Biochemist: The target is outer membrane protein assembly factor BamE from Bacteroidota: MSYNPNYPFDKEKWLTNKDKRYELSADIIESKMLIGKTKSEIKQLLGDEGNSDNSDYWNYYLGFRSGFAIIDASVLYNEFEDGKAVKIGQRET

The starting antibody Fv, numbered sequentially along each chain, is: VH: EVKLDETGGGLVQPGRPMKLSCVASGFDFDEYAMNWVRQSPEKGLEWVAQILPESYDYETYYSDSVKGRFTISRDDSKSSVYLQMNNLRVEDMGIYYCTGLRFIDEYWGQGTSVTVSS VL: DVVMTQTPLSLPVSLGDQASISCRSSQSIVNKNGKINLRWYLQKPGQSPKVLIYKVSNRHSGVPDRFSGSGSGTDFTLKISRVEAEDLGVYFCSQMNDDSATFGGGTKLEIK

In silico complex, binder last:
């Protein structure tokens, strides 16, 4: 049975356990907590991942959901329009 | 400069144990999956074992050919990975490489030779 | 177990030729994330293997653009558009699934 937790977002866990962020990402997406936020507000919530302030496409590392070799990283993507987040999702890279 | 330095190989009689060590430098060892891969003329390249970082609970994986006989372990404070090989067989002989893997980063050592003489 | 079968076993070429090396898996190698972690390596005499291509078609850092990888399903190909002396050696493919890795048997690229 695949391990697939969906815990409430917790800023301390997010900042201190980067490899387990995938346990928190579904709550971030489903709650829509980032939608409408500015880039500055998202940095306050999630930290600074080194994404460019000039980019409308940001990624946050989520870790590796499971498995051998740790080669398929998962990311939380954020798309911005007019400086505000309009689309939030998760993908494998 | 990335380095992976394997030691502990040599000549061993069938049925006896041997322990390999690999010391890493030049990268964030505690973030990498660490592997042993062996190479022989008869079987080519064979992945042997893997150990994941502490953040993935040091989970281990073994090829079927070595399960129950070999144990991989790591000591992150020494940037080292080990392979305890028990009940060695002639088919286990070859060059053993230590490798590190994370995302697209993949590092290989130069290998240590294991000869199993019947 | 996933078996990776490479052809040919030996590929004699002249410098400047195009070379093509095939790797075939015995079953699907799509992992639970929907990714194909197929890699190509070059091993020169007395050296350990070095990665050239990852995830089917992506060149690793520093790999010349004369190397290209392609494929889908169970059939994968490495092409070298213009072979140079530094390209000689043994090429391996490998796959990583959800709990193991396996390598092809190798293809020796050598001068005619």
């Amino acid at each position: 049975m695949s391990y697939n937790p969906n815990y409430p977002f917790d800023k301390e866990k997010w900042l201190t356990n980067k490899d387990k962020r995938y346990e928190l990402s579904a709550d971030i997406i489903e709650s829509k907590m980032l939608i409408g936020k500015t880039k500055s507000e998202i940095k306050q919530l999630l930290g600074d991942e080194g994404n460019s302030d000039n980019s409308d496409y940001w990624n946050y590392y989520l870790g590796f959901r499971s498995g051998f070799a740790i080669i398929d990283a998962s990311v939380l993507y954020n798309e911005f329009e007019d400086g505000k987040a309009v689309k939030i999702g998760q993908r494998e890279t | 400069e990335v380095k992976l330095d394997e030691t502990g190989g040599g000549l061993v009689q069938p049925g006896r144990p041997m322990k390999l060590s690999c010391v890493a430098s030049g990268f964030d060892f505690d973030e990498y999956a660490m592997n042993w891969v062996r190479q022989s003329p008869e079987k080519g390249l064979e992945w042997v074992a893997q150990i994941l970082p502490e953040s993935y609970d040091y989970e281990t994986y073994y090829s079927d050919s070595v399960k129950g006989r070999f144990t991989i372990s790591r000591d992150d404070s020494k940037s080292s990975v080990y392979l305890q090989m028990n009940n060695l067989r002639v088919e286990d002989m070859g060059i053993y490489y230590c490798t590190g893997l994370r995302f697209i980063d993949e590092y290989w050592g130069q290998g240590t030779s294991v000869t199993v003489s019947s | 177990d996933v078996v990776m079968t490479q052809t040919p076993l030996s590929l004699p070429v002249s410098l400047g030729d195009q070379a093509s090396i095939s790797c075939r898996s015995s079953q699907s190698i799509v992992n639970k994330n929907g990714k194909i972690n197929l890699r190509w390596y070059l091993q020169k005499p007395g050296q350990s293997p070095k990665v050239l291509i990852y995830k089917v078609s992506n060149r690793h850092s520093g790999v010349p653009d004369r190397f290209s990888g392609s494929g889908s399903g169970t059939d994968f190909t490495l092409k070298i558009s213009r072979v140079e002396a530094e390209d000689l050696g043994v090429y391996f493919c490998s796959q990583m699934n959800d709990d193991s890795a396996t390598f092809g048997g190798g293809t020796k690229l050598e001068i005619k």

Structural biologist: All structures here are computer models, and the effects on binding are predicted from them, not measured.

Biochemist: Using H: and L: for the heavy and light chains, and no prefix for target residues, is E to M at position H:31 with Y to F at H:56 a downgrade?

Structural biologist: No, it is predicted to be a lateral move, so the starting design stays. Either residue at H:31 only grazes the target. H:F56 keeps the packing against F64 and I70 and adds G67, but loses tyrosine's D19 contact and hydrogen bond to the F64 backbone. Gains and losses may cancel.

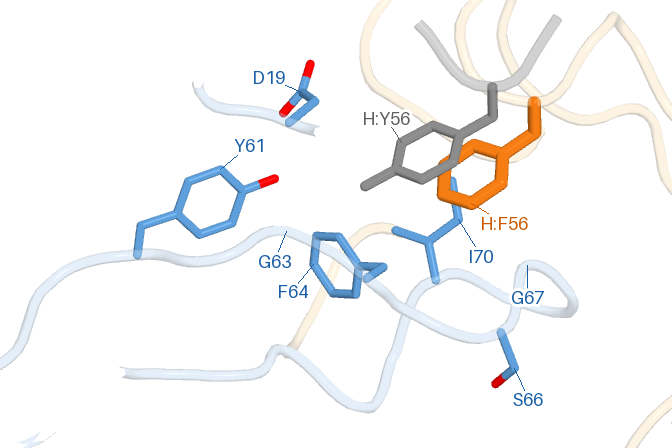
Y to F at H:56 near D19, F64 and I70, with the old side chain gray, the new one orange and target residues blue. Only one of the repeated predictions is pictured each time, with dashes for its possible hydrogen bonds; a bond that most other predictions lack is treated as absent in the text.

Biochemist: If we change N to Y at position L:33 and N to H at L:37, do we lose affinity?

Structural biologist: No, predicted affinity holds, but neither change is adopted. Both asparagines hydrogen-bond to D72. Histidine preserves its bond, while tyrosine bonds to the S66 backbone instead. Added packing may be offset by the lost salt bridge between L:K55 and D72.

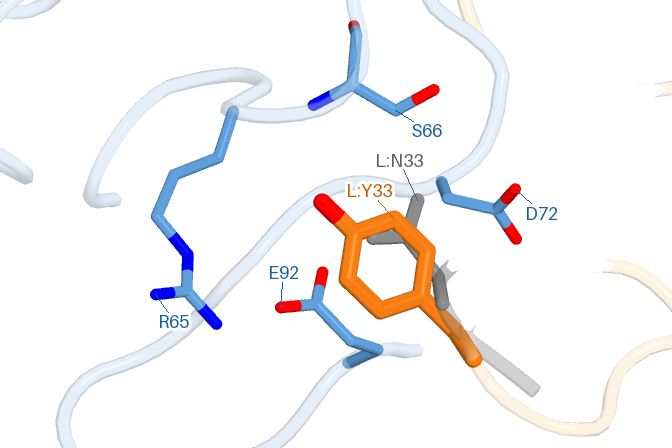
N to Y at L:33 near S66, D72 and E92.

Biochemist: Would S to R at position H:55 with R to G at H:102 be preferred?

Structural biologist: No, the starting design is predicted to bind better. There, H:S55 hydrogen-bonds to D19 and H:R102 rests against I70. The variant cannot be placed reliably, so crowding near D19 and lost packing are only possible explanations.

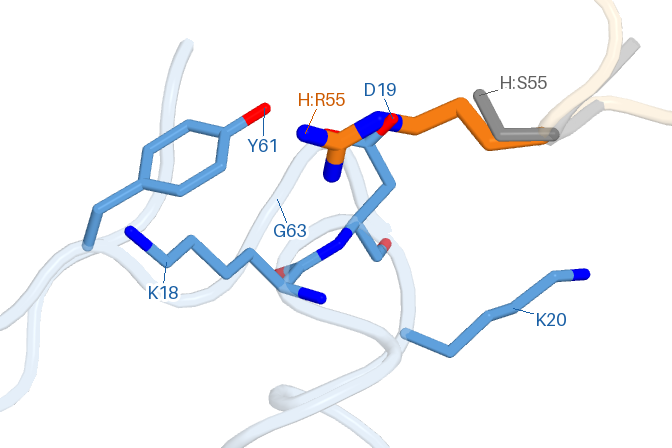
S to R at H:55 near D19 and K20, overlaid on the earlier design's pose.

Biochemist: Does Y to F at position H:32 with N to S at L:31 make a better or worse binder?

Structural biologist: A worse one, by prediction, with no dependable binding geometry. H:Y32 only brushes I70, whereas L:N31 hydrogen-bonds to D72. Serine may be too short for that bond, though the two effects cannot be separated.

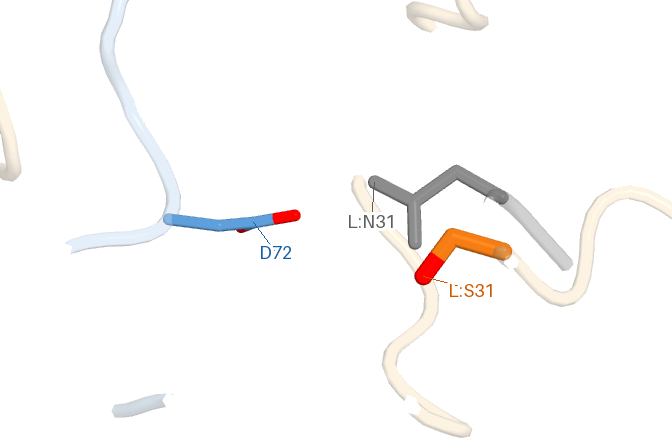
N to S at L:31 beside D72, overlaid on the earlier design's pose.

Biochemist: How does M to I at position L:96 compare in affinity?

Structural biologist: It is predicted to outperform the start and becomes the best design so far. Both residues pack against F68 and I71, and L:A101 loses its F68 contact, so the contacts alone do not explain the gain. Perhaps the stiffer, branched isoleucine fits this hydrophobic patch better.

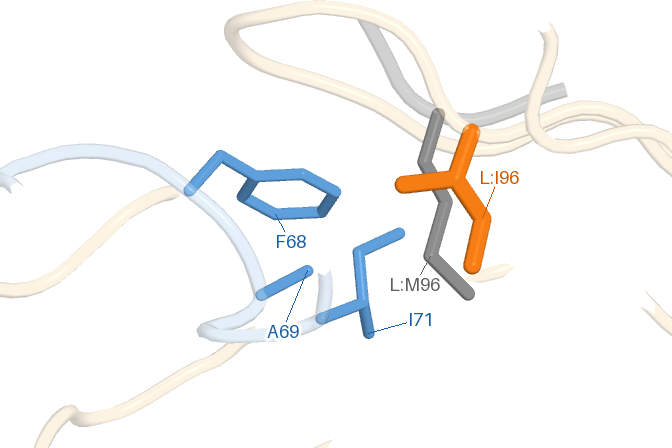
M to I at L:96 near F68, A69 and I71.

Biochemist: Is A to F at position H:33 with R to I at H:102 a stronger or weaker candidate?

Structural biologist: Far weaker, the predictions suggest, and its placement is uncertain. Little H:A33 sits against A69 and I70, where a phenyl ring may not fit. Isoleucine might also fail to reproduce the long arginine's packing on F64 and I70.

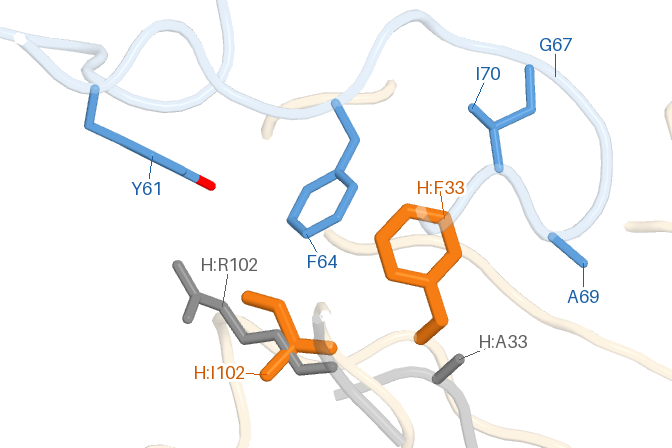
A to F at H:33 and R to I at H:102 near F64, A69 and I70.

Biochemist: Should K to R at position L:35 with D to M at L:99 count as a downgrade?

Structural biologist: Yes, a large predicted downgrade. L:K35 touches D72, E92 and T93 and hydrogen-bonds to the E92 backbone, while L:D99 hardly reaches F68. Arginine keeps the charge but alters the shape. Without a trustworthy model of the complex, the cause stays unclear.

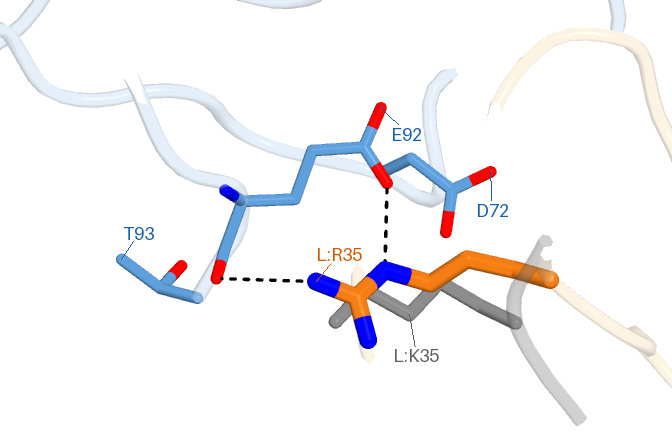
K to R at L:35 near D72, E92 and T93.

Biochemist: Do we lose affinity with L to G at position H:101?

Structural biologist: Yes, predicted affinity falls sharply, and no convincing arrangement emerges. Leucine packs against A69 and I71. Glycine removes that hydrophobic side chain and may also loosen the CDR-H3 loop.

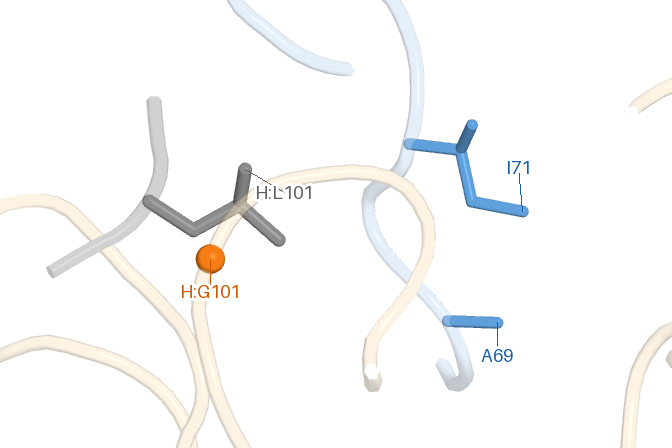
L to G at H:101 near A69 and I71.

Biochemist: Would Y to K at position H:56 with K to M at L:55 be preferred over the best design so far?

Structural biologist: Yes, it is predicted to bind better, and both changes carry forward. H:K56 trades tyrosine's packing on F64 and I70 for Y22, and hydrogen-bonds to the backbones of Y3 and R65 as well as F64. Lysine's amino group suits such clustered carbonyls. H:E54 also gains a salt bridge to K20. These gains may outweigh the losses: L:M55 gives up the D72 salt bridge and T93 backbone bond, H:S55 loses its D19 bond, and H:E31 approaches the like-charged D19.

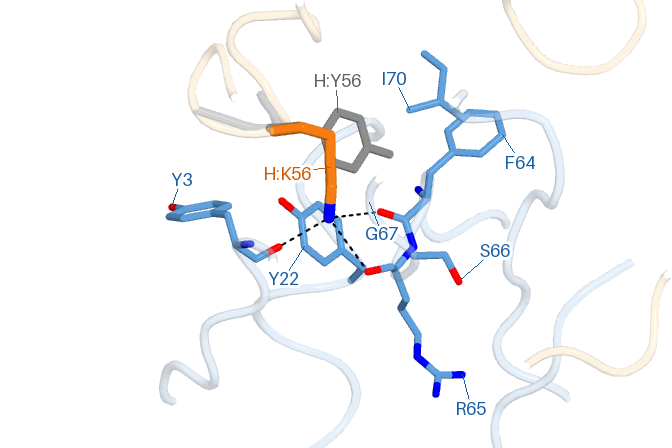
Y to K at H:56 near Y3, Y22, F64 and R65, with the old binder overlaid on the new pose.

Biochemist: Does Q to Y at position H:50 make this binder better or worse?

Structural biologist: Much worse, in the predictions. Glutamine lies against F68 and hydrogen-bonds to the A69 backbone. A rigid, bulky tyrosine could break that bond and crowd the target loop, although the variant's geometry is unresolved.

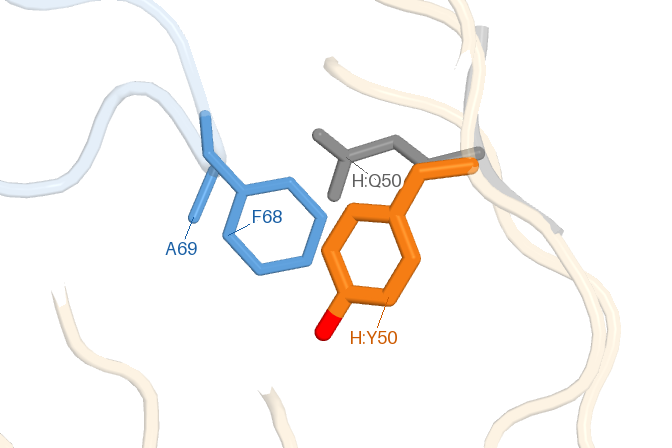
Q to Y at H:50 near F68 and A69, overlaid on the earlier design's pose.

Biochemist: How does F to Q at position H:103 with N to H at L:37 compare?

Structural biologist: It far outperforms the best design so far in predicted affinity, so both changes stay. H:Q103 loses A73 but retains the F64 packing and the backbone-to-backbone bond with I70. L:H37 keeps the I71 contact and D72 hydrogen bond while adding packing on D72, and H:L52 gains I70. These modest shifts hardly explain so large a gain. The same histidine appears in an earlier neutral pair, so neither change can take sole credit.

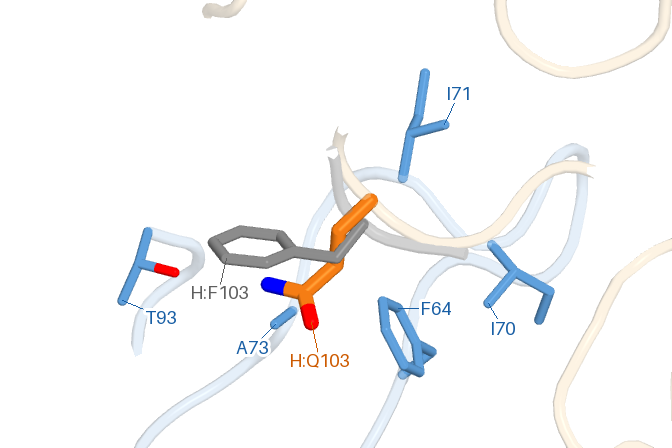
F to Q at H:103 near F64, I70 and A73.

Biochemist: Is S to N at position H:55 a stronger or weaker candidate?

Structural biologist: Weaker, as modelled. Asparagine preserves serine's D19 packing and backbone hydrogen bond to Y22, and even adds K20. No lost contact explains the decline, but the larger side chain may fit less comfortably.

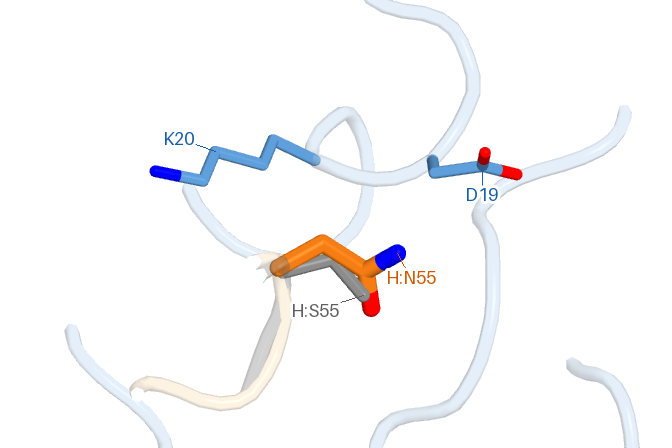
S to N at H:55 near D19 and K20.

Biochemist: Is D to T at position H:57 with K to R at L:32 a downgrade?

Structural biologist: Yes, a predicted downgrade. Threonine rests on Y3 as aspartate does, and L:32 merely swaps a glancing contact with S66 for one with S2. H:E59 loses its packing on Y3, which may contribute.

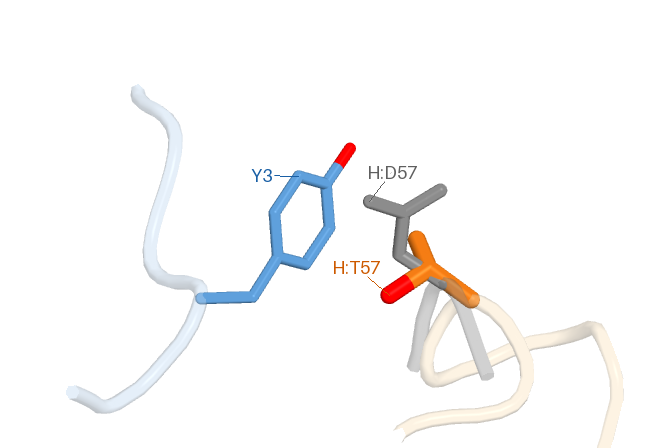
D to T at H:57 beside Y3.

Biochemist: If we change D to E at position H:57, do we lose affinity?

Structural biologist: No, computed affinity is about the same, and aspartate stays. The longer glutamate keeps Y3 and forms a salt bridge with K20, but also nears the negative E23. Attraction and repulsion plausibly balance.

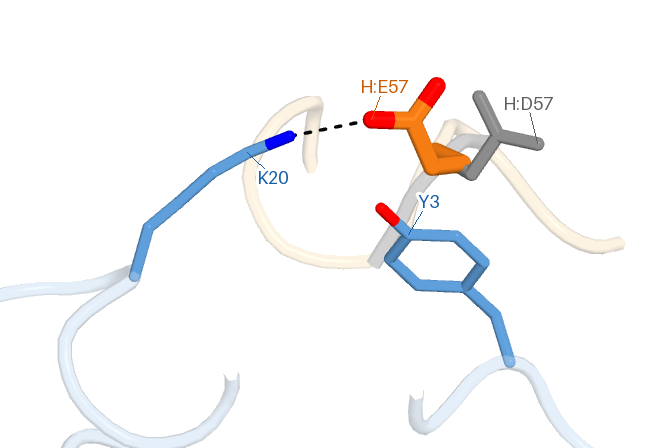
D to E at H:57 near Y3 and K20.

Biochemist: Would L to F at position H:52 with Q to I at H:103 be preferred?

Structural biologist: No, the best design so far is expected to bind far better. H:L52 fits against G67 and I70, where phenylalanine may be too large, and branching at H:103 might disturb the backbone bond to I70. Both ideas are tentative, since the variant has no well-defined bound position.

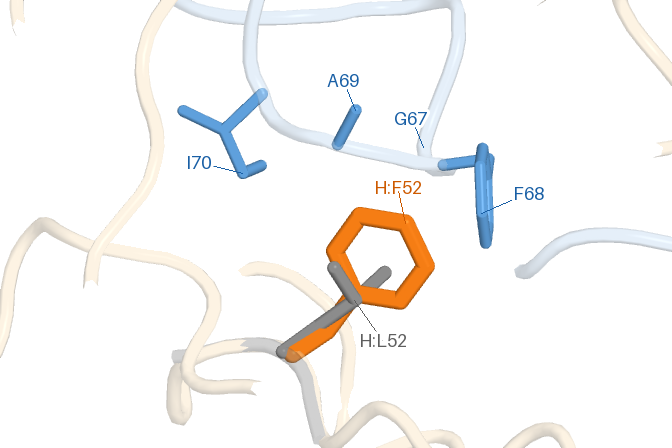
L to F at H:52 near G67 and I70, overlaid on the earlier design's pose.

Biochemist: Does L to I at position H:52 with S to M at H:55 give a better or worse binder?

Structural biologist: A far worse one is predicted. Isoleucine retains G67 and I70. Methionine keeps D19 and reaches F64 and I70, but the backbone bond to Y22 disappears, along with H:E54's salt bridge to K20 and H:K56's bond to Y3. The extra hydrophobic contact seems a poor trade for that polar network.

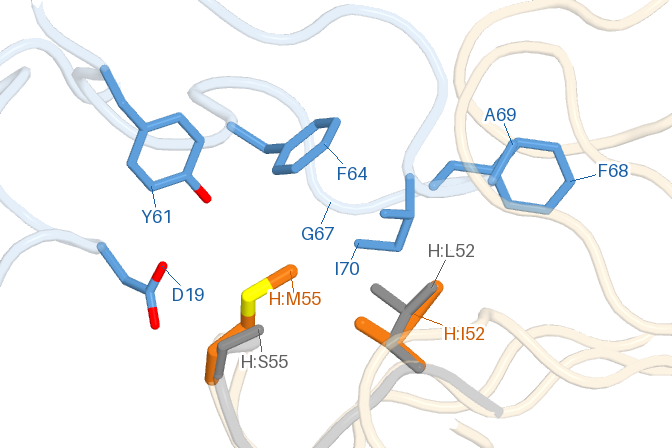
L to I at H:52 and S to M at H:55 near D19, F64 and I70, with the old binder overlaid on the new pose.

Biochemist: Which design is best overall?

Structural biologist: The one combining Y to K at H:56, F to Q at H:103, N to H at L:37, K to M at L:55 and M to I at L:96. It has a confidently modelled interface and is predicted to bind far better than the start: VH: EVKLDETGGGLVQPGRPMKLSCVASGFDFDEYAMNWVRQSPEKGLEWVAQILPESKDYETYYSDSVKGRFTISRDDSKSSVYLQMNNLRVEDMGIYYCTGLRQIDEYWGQGTSVTVSS VL: DVVMTQTPLSLPVSLGDQASISCRSSQSIVNKNGKIHLRWYLQKPGQSPKVLIYMVSNRHSGVPDRFSGSGSGTDFTLKISRVEAEDLGVYFCSQINDDSATFGGGTKLEIK

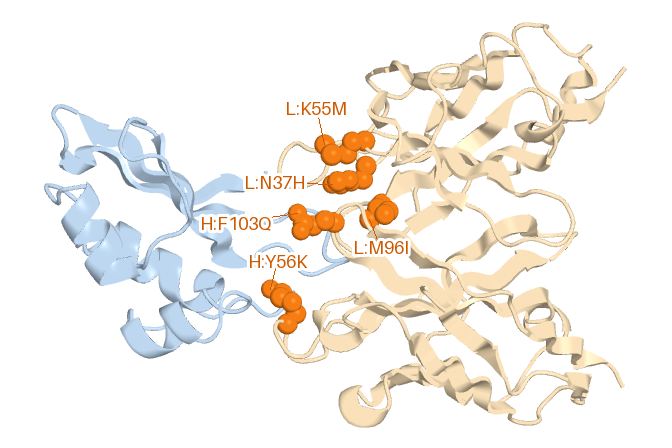
The final complex, with the target pale blue, the binder pale orange and side chains that differ from the start as orange spheres.

Biochemist: What does this target want from a binder?

Structural biologist: The predictions favor a close fit around the hydrophobic stretch from F68 to I71: small H:A33, aliphatic H:L52, H:L101 and L:I96, and aromatic H:W47 and H:Y61. They favor hydrogen bonds to the target backbone from H:Q50, H:K56 and the main chain of H:Q103, and to D72 from polar L:N31, L:N33 and L:H37. A salt bridge to D72 appears dispensable.

They also favor keeping a small serine at H:55, and avoiding tyrosine at H:50 or glycine at H:101. Aromatic rings at H:33 and H:52 look risky too, though that evidence comes only from paired changes.